# Changes to a minibinder against a Novosphingobium phage tail protein

The target was a phage tail protein from Novosphingobium, possibly a single domain of it.

Target sequence: MAFAGASGKAIYVSQNSPLPVTSNACPAIPLSGTTSANLIAGPYTPIIGRSAILTLSGDWSGMVQLSRSTDGGGTRQPITLGGAPWALFSTNCCESVWDESDAAARLYLEITLTSGTLTYRLSQ

Starting binder, 66 residues: SSDRRRRLIRAAETFLEKVEENGKDPEKREQYLRDADRIMEEARSDKEALERVEPLIERARRVLLQ

Here is the predicted structure of the unmutated complex.
């Protein structure tokens, strides 16, 4: 059985302690981890003007949906492209998934597993 | 990846179909223009995807801006 802290309740991985910078921008702290249970990973704070790259690896079955909130995580909406499903994955990948333009936006990986162990990384 | 390229092309094709069917509705025009910009933004990093996507989006914009 996969670890399910609090029966499928999300275990949030936060970004903290950004590296010191000598410019006007901080590097984004990657959102990464490994899970055998359902998980909502996030928030991820995107750097505006760079594409976020999603890497999914491991031997797993299920779905991973990149979702977006502009209200501090109270509501999340799946990321679509022109109204079509976009950032919804059922297989491993390593690809650019989203270029965020709203500084208030926070990104989440909504992971629903039917089996296996997923390793994920969202970074810029 | 070739999967991302296929998804981009399919999204642009689906979008053009929607615009050709509904693009004269002035209440949807602003959202459709934002959608067109977003599709182009996502395609920009893949030259082969962009070559396939750009004509579809330009055709959609023509419908929207006529």
């Amino acid at each position: 059985m996969a670890f399910a802290g609090a029966s499928g309740k999300a275990i949030y991985v936060s970004q903290n302690s950004p590296l010191p910078v000598t410019s006007n921008a901080c590097p984004a702290i990657p959102l990464s981890g490994t899970t055998s249970a359902n998980l909502i990973a996030g928030p991820y704070t995107p750097i505006i003007g760079r594409s976020a790259i999603l890497t999914l690896s491991g031997d797993w079955s299920g779905m991973v949906q990149l979702s977006r909130s502009t209200d501090g995580g109270g509501t999340r909406q799946p990321i679509t492209l022109g109204g079509a499903p976009w950032a919804l994955f059922s297989t491993n990948c390593c690809e650019s998934v989203w270029d965020e333009s709203d500084a208030a936006a926070r990104l989440y990986l909504e992971i629903t597993l039917t089996s296996g162990t997923l390793t994920y990384r969202l970074s810029q | 990846s070739s999967d991302r390229r296929r998804r981009l092309i399919r999204a642009a094709e689906t979008f053009l179909e929607k615009v050709e069917e509904n693009g004269k509705d002035p209440e949807k025009r602003e959202q459709y223009l934002r959608d067109a910009d977003r599709i182009m933004e996502e395609a920009r990093s893949d030259k082969e995807a962009l070559e396939r996507v750009e004509p579809l989006i330009e055709r959609a914009r023509r419908v929207l801006l006529q």

All structures and binding effects described here came from computation, and none was measured.

1. With R38L applied to the binder, predicted binding fell sharply. In the starting design, the first incumbent, R38 on helix 2 lay against the target's L81 and W98 and donated a hydrogen bond to the backbone of its D99. The leucine variant could not be placed on the target with confidence. Arginine combines a long hydrocarbon stem with a polar tip, whereas leucine offers only hydrocarbon, so the loss of reach and of the backbone bond was the likely cause.

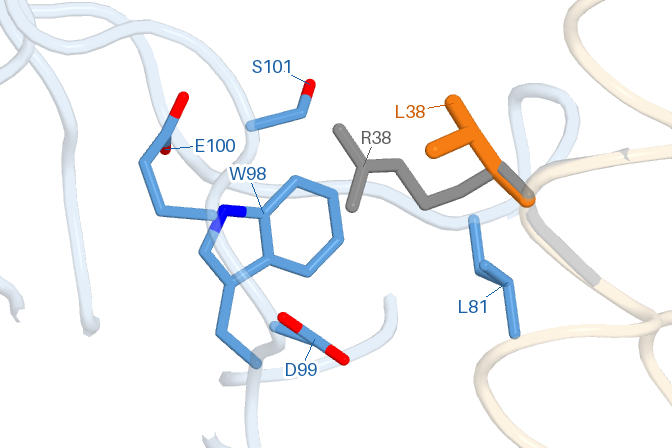
R38L laid onto the earlier design's pose near target L81, W98 and D99, with the old side chain gray, the new one orange and the target's residues blue. Throughout, dashed lines are the polar contacts of just the one model drawn; the description keeps to bonds found in a majority of the models.

2. On the prediction, R4K made binding much weaker. R4, on helix 1 of the binder, had rested against target W86 and E95 and hydrogen-bonded to the backbone of S96. With lysine, no reliable complex emerged. Because the positive charge was preserved, the result suggested a need for arginine's flat guanidinium group, which can lie against an aromatic ring while donating hydrogen bonds in several directions.

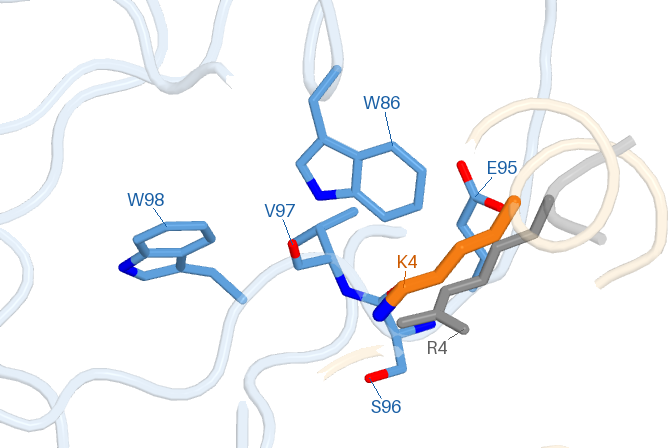
R4K laid onto the earlier design's pose, with target W86, E95 and S96.

3. Upon A11L, the modelled complex formed far less readily. The binder's A11, on helix 1, had touched L81 in a target loop, and the leucine variant had no dependable binding position. A larger hydrophobic group can look attractive beside a leucine, but the helix probably sat too close to the loop here to admit much more than a methyl group.

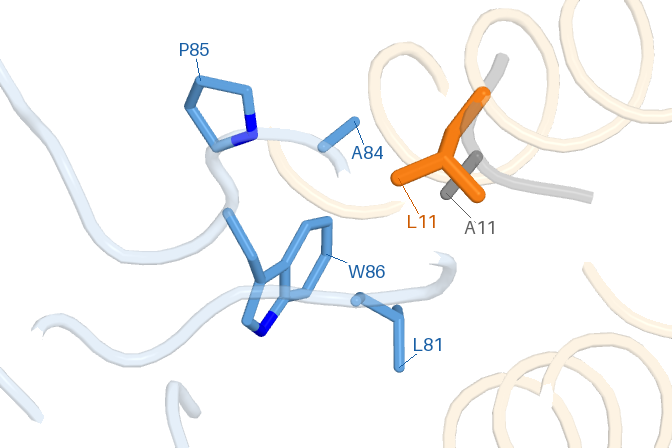
A11L, with target L81, A84, P85 and W86.

4. Following E41D, the binder was predicted to bind about as strongly as before. E41, on helix 2, had pressed against the target's D99, putting two negative charges close together. The shorter aspartate made no consistent contact with the target. Any relief from repulsion may have been offset by the lost packing, and the starting design remained the incumbent.

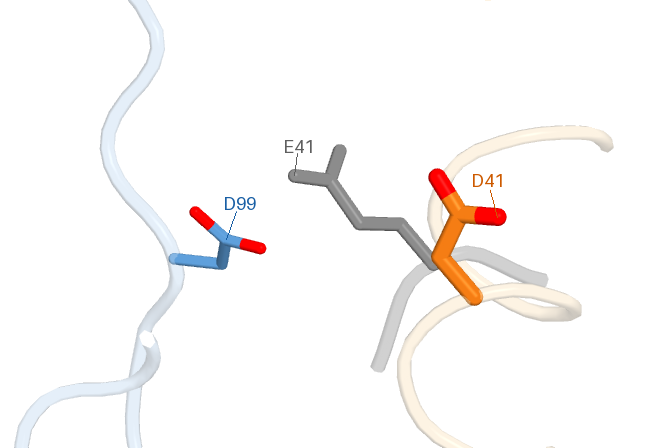
E41D, with target D99.

5. With E41Q applied, predicted binding went up. Glutamine kept the length of glutamate and still lay against target D99, but its neutral amide now formed a hydrogen bond with that residue. The binder's R38 also picked up a hydrogen bond to target S101. Set beside the aspartate variant, this suggested that pairing with D99 was worth more than simply withdrawing from it. E41Q was carried forward in the new incumbent.

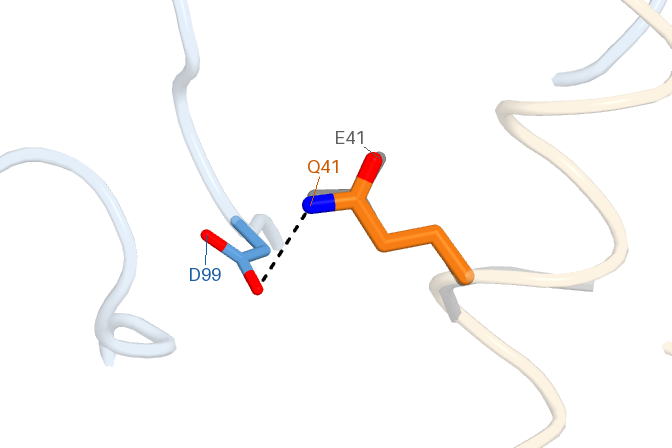
E41Q, with target D99.

6. A11E was predicted to make binding much weaker. Where the binder's alanine had fitted against target L81, glutamate left the complex without a trustworthy arrangement. Putting a charge against a hydrophobic side chain is costly, but uncharged leucine had fared similarly, so lack of room was the simplest explanation for both variants.

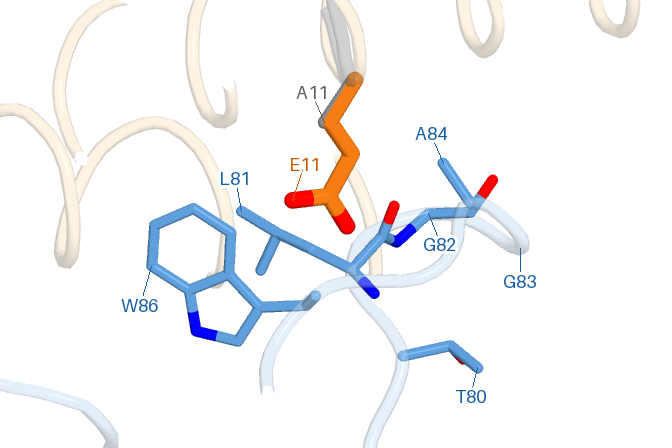
A11E laid onto the earlier design's pose, with target L81, G82, G83, A84 and W86.

7. Upon R7M, the complex was expected to form far less readily. R7, on helix 1, had lain against the target's W86 and F89, hydrogen-bonded to the W86 backbone and formed a salt bridge with E95. The methionine variant gave no convincing bound structure. Methionine can imitate the flexible stem of arginine but can supply neither the hydrogen bond nor the charge, which pointed to those polar interactions as important.

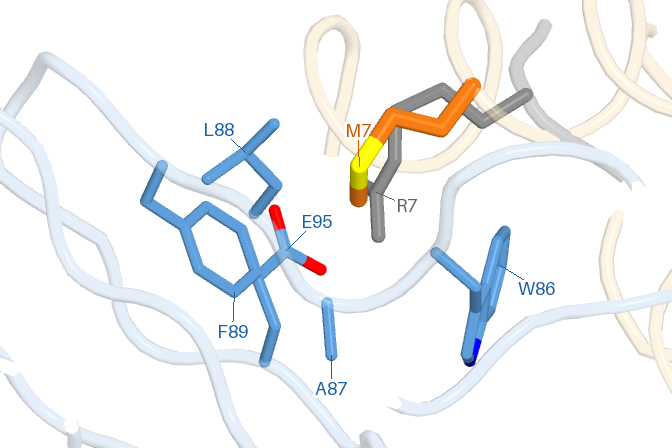
R7M, with target W86, F89 and E95.

8. Following R38F, the binder bound much more weakly in the model. The phenylalanine touched a broad stretch of the target, covering L81, W86, V97, W98 and D99, but lacked the arginine's hydrogen bonds to the D99 backbone and S101.

The binder also shifted. Its R4 gained a salt bridge with target E95, and its D35 a hydrogen bond to the G82 backbone. Meanwhile R4 lost its packing against target S96, K18 its bond to the G82 backbone, and Q41 its packing against D99. Wider hydrophobic contact apparently could not make up for the missing polar anchor and the displacement.

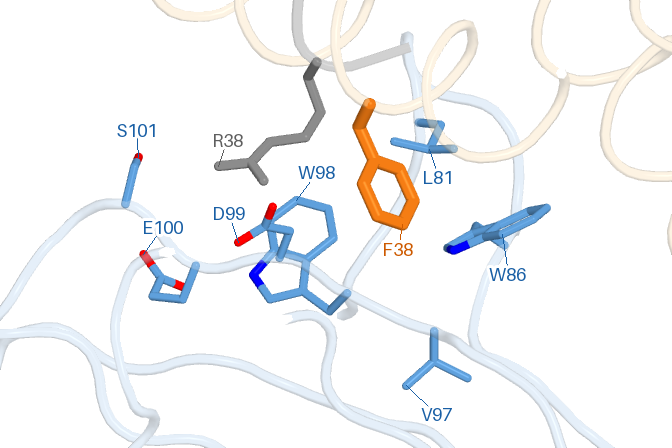
R38F, with target L81, W86, V97, W98, D99 and S101.

9. With R4T applied, computed binding dropped steeply. The incumbent's R4 lay along target W86, E95 and S96 and bonded to the S96 backbone, while the threonine variant's placement was uncertain. Threonine can donate a hydrogen bond, but it was probably too short to span this site, and its branched shape is also less suited to a helix. Like lysine, it lacked the guanidinium group.

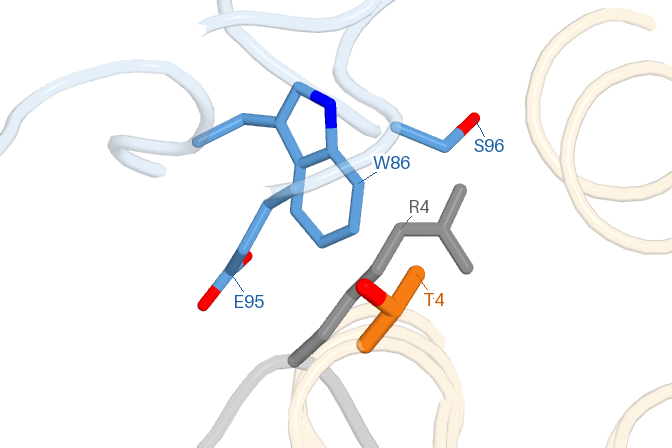
R4T, with target W86, E95 and S96.

10. On the prediction, E42Y made binding much stronger. E42, on helix 2 of the binder, had contacted target L81 and W98 and hydrogen-bonded to the D99 backbone. Tyrosine preserved all of this and reached W86 as well. Its ring plausibly suited the leucine and tryptophans better than a carboxylate did, while its hydroxyl could still serve as a hydrogen-bond partner. The change also removed a negative charge near D99.

The gain came despite the loss of the binder's R4 packing against target S96, its R38 bond to S101 and its Q41 packing against D99. E42Y was carried forward, making E41Q/E42Y the incumbent.

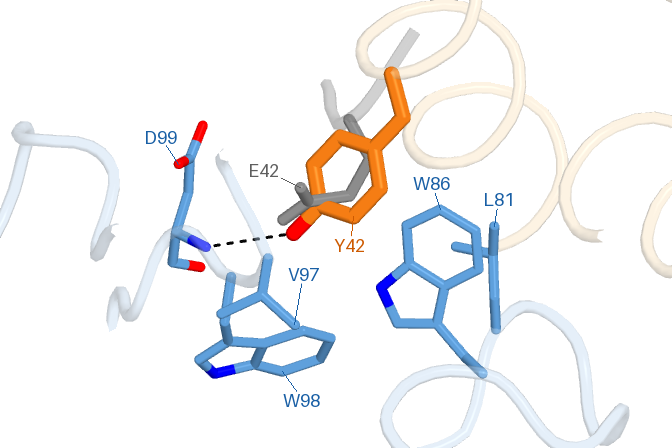
E42Y, with target L81, W86, W98 and D99.

11. Upon R38V, the modelled complex formed less readily. Valine only grazed target L81, giving up the arginine's contact with W98 and its bond to the D99 backbone. The binder's I39 gained a contact with target G82, which evidently did not compensate. The decline was milder than with leucine or phenylalanine, but those had been tried in earlier incumbents without Y42, so the comparison did not establish valine as the better substitute.

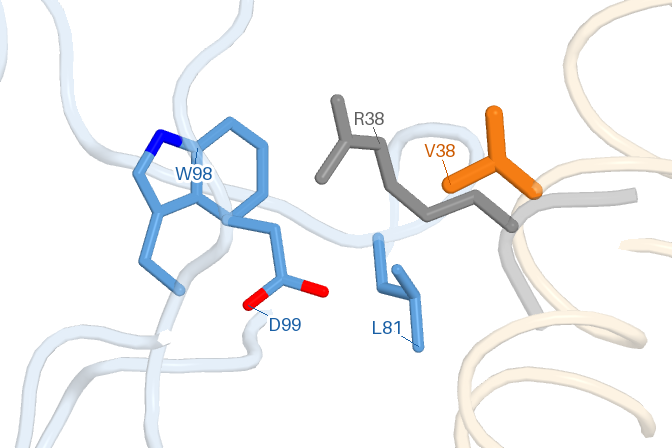
R38V, with target L81, W98 and D99.

12. Following R4E, the binder was expected to bind far more weakly. In this incumbent, R4 formed a salt bridge with target E95 in addition to its packing against W86 and E95 and its bond to the S96 backbone. The glutamate variant did not settle into a credible complex. Reversing the charge presumably turned attraction to E95 into repulsion, on top of the loss of the guanidinium group common to all the changes at this position.

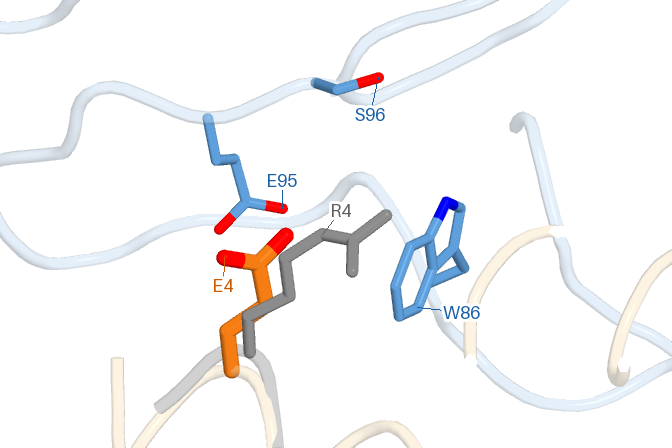
R4E laid onto the earlier design's pose, with target W86, E95 and S96.

13. With I39Y applied, predicted binding went down sharply. I39, on helix 2, had made a hydrophobic contact with target L81, and the tyrosine variant could not be docked with any assurance. The binder's A11, R38 and Y42 also surrounded that leucine, so a large ring may have overcrowded the space. With no dependable structure, this remained an inference from the incumbent's contacts.

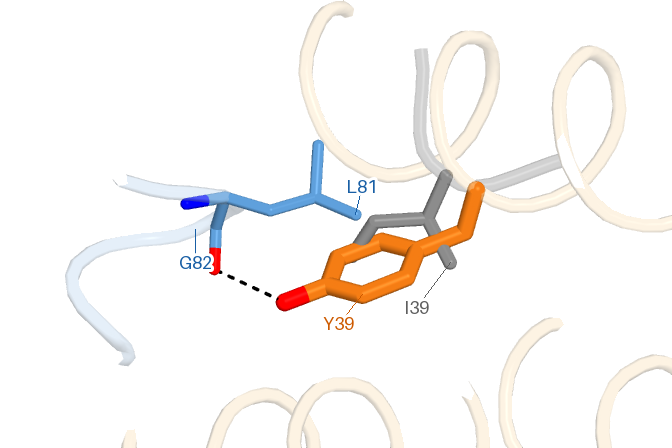
I39Y, with target L81 and G82.

14. R7Y was computed to make binding much weaker. The binder's arginine had joined the target's aromatic W86 and F89 to its acidic E95, and with tyrosine the binding mode was unresolved. Tyrosine can in principle pack against rings and donate a hydrogen bond, but it is rigid and neutral. Together with the methionine result, this suggested that the site needed a positive, hydrogen-bonding tip on a long side chain.

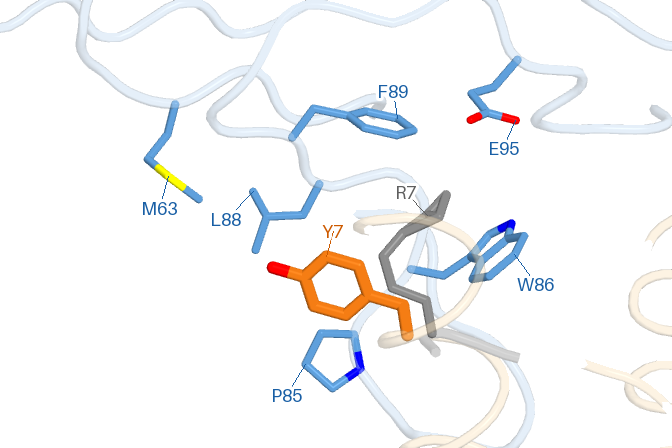
R7Y, with target W86, F89 and E95.

15. Upon K18G, the complex was predicted to form more readily. K18, on helix 1, had hydrogen-bonded to the backbone of target G82, whereas glycine had no lasting contact with the target. New contacts appeared nearby: the binder's T14 packed against target G83, and the backbone of its F15 hydrogen-bonded to that of G82. On helix 2, D35 lost its contact with G82.

Glycine usually destabilizes a helix, but removing the long side chain here may have let the target's glycine-rich loop settle closer to helix 1. K18G was carried forward, making K18G/E41Q/E42Y the incumbent.

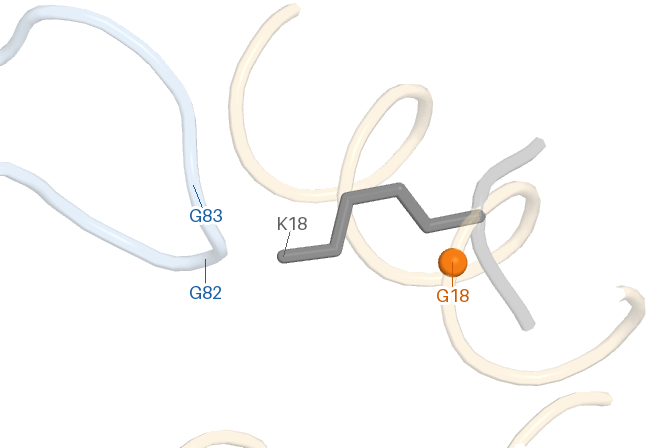
K18G, with target G82 and G83.

16. Following R38H, the binder bound far more weakly in the prediction. Histidine still touched target L81 and W98 but made no hydrogen bond to the D99 backbone, probably because it was too short. The binder's T14 and F15 also lost their respective contacts with target G83 and G82. Every replacement for R38 had now done worse, and none had shown the backbone bond, supporting the view that packing alone was insufficient here.

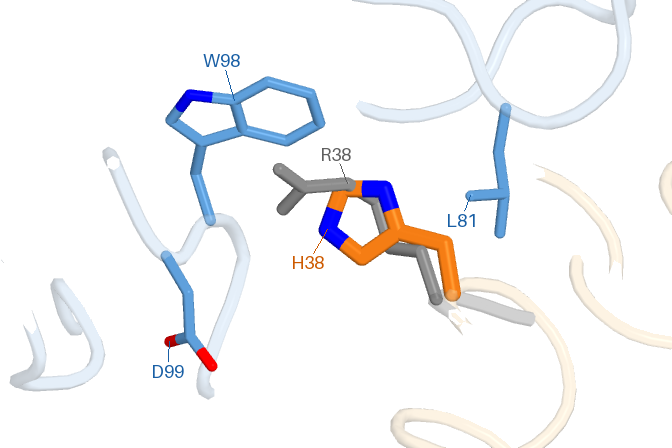
R38H, with target L81, W98 and D99.

17. With R4Y applied, expected binding fell a long way. The binder's R4 had packed against target W86, paired with E95 and bonded to the S96 backbone, and the tyrosine variant yielded no well-defined complex. An aromatic ring might have suited W86, but it could not form the salt bridge. Lysine, threonine, glutamate and tyrosine together suggested that the site depended on arginine's particular combination of shape, charge and hydrogen bonding.

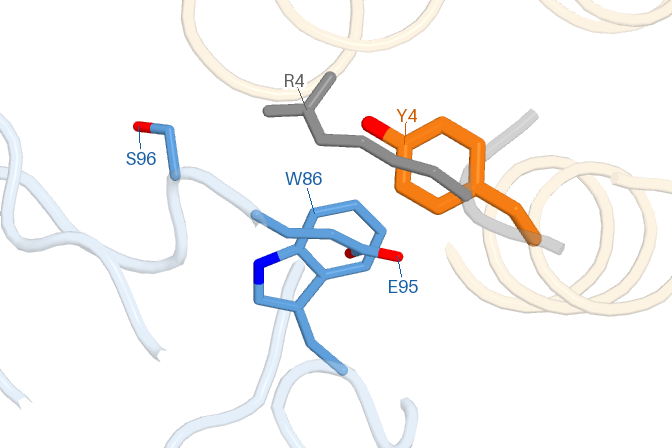
R4Y, with target W86, E95 and S96.

18. On the prediction, Y42E, a return to the starting residue, made binding much weaker. Tyrosine had contacted target L81, W86 and W98 and bonded to the D99 backbone, while the restored glutamate touched only L81. The binder also lost the R4 salt bridge with target E95 and the T14 and F15 contacts with G83 and G82, although D35 regained its contact with G82. These losses on the other helix suggested that Y42 helped seat the whole binder.

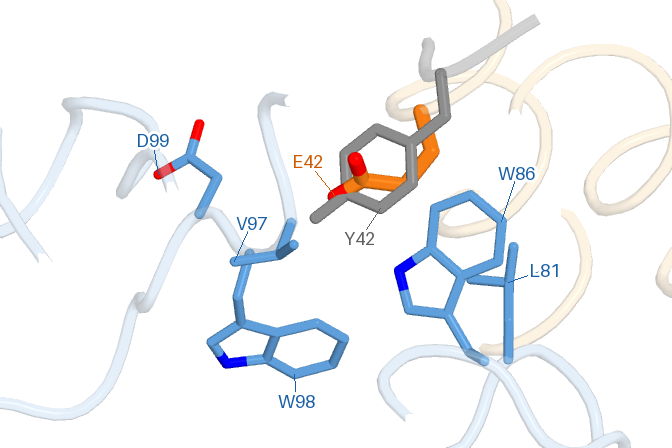
Y42E, with target L81, W86, W98 and D99.

The best design overall was K18G/E41Q/E42Y. It had a confidently modelled interface and was predicted to bind far better than the starting design, with E42Y providing the largest step.

Final binder sequence: SSDRRRRLIRAAETFLEGVEENGKDPEKREQYLRDADRIMQYARSDKEALERVEPLIERARRVLLQ

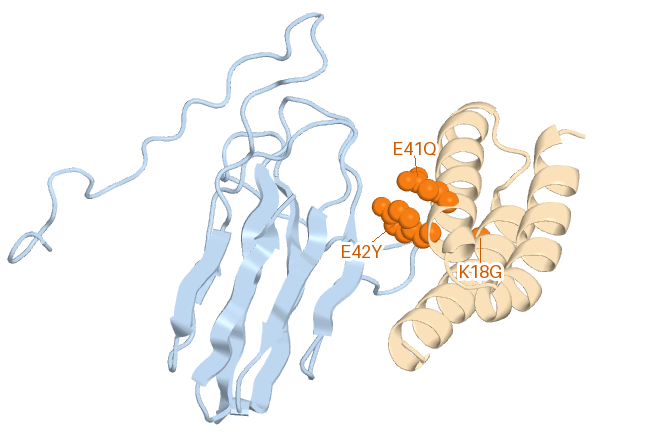
The whole final complex, with the target pale blue, the binder pale orange and the positions changed by K18G/E41Q/E42Y shown as orange spheres.

The predictions favored a binder that covered the target's hydrophobic L81, W86 and W98 while hydrogen-bonding to the exposed backbone around them. Three binder arginines appeared to anchor this arrangement: R4 at W86, E95 and the S96 backbone; R7 at W86, F89 and E95; and R38 at L81, W98 and the D99 backbone. Every replacement tried for them lowered predicted binding, even lysine at position 4.

At binder position 42, the predictions favored tyrosine, whose ring spanned the hydrophobic patch while the residue kept a bond to the D99 backbone. At 41 they favored a neutral amide long enough to pair with target D99. Around target L81 they favored the small A11 and the aliphatic I39, with L8 resting on W86 nearby, though L8 was never varied. Glycine at 18 was preferred to lysine, apparently because it let T14 and F15 meet the target's G82–A84 loop.

The changes to avoid, on these predictions, were added bulk at binder positions 11 and 39, acidic side chains facing target E95 or D99, and any exchange of an anchoring arginine for a residue that offered packing without its polar bonds.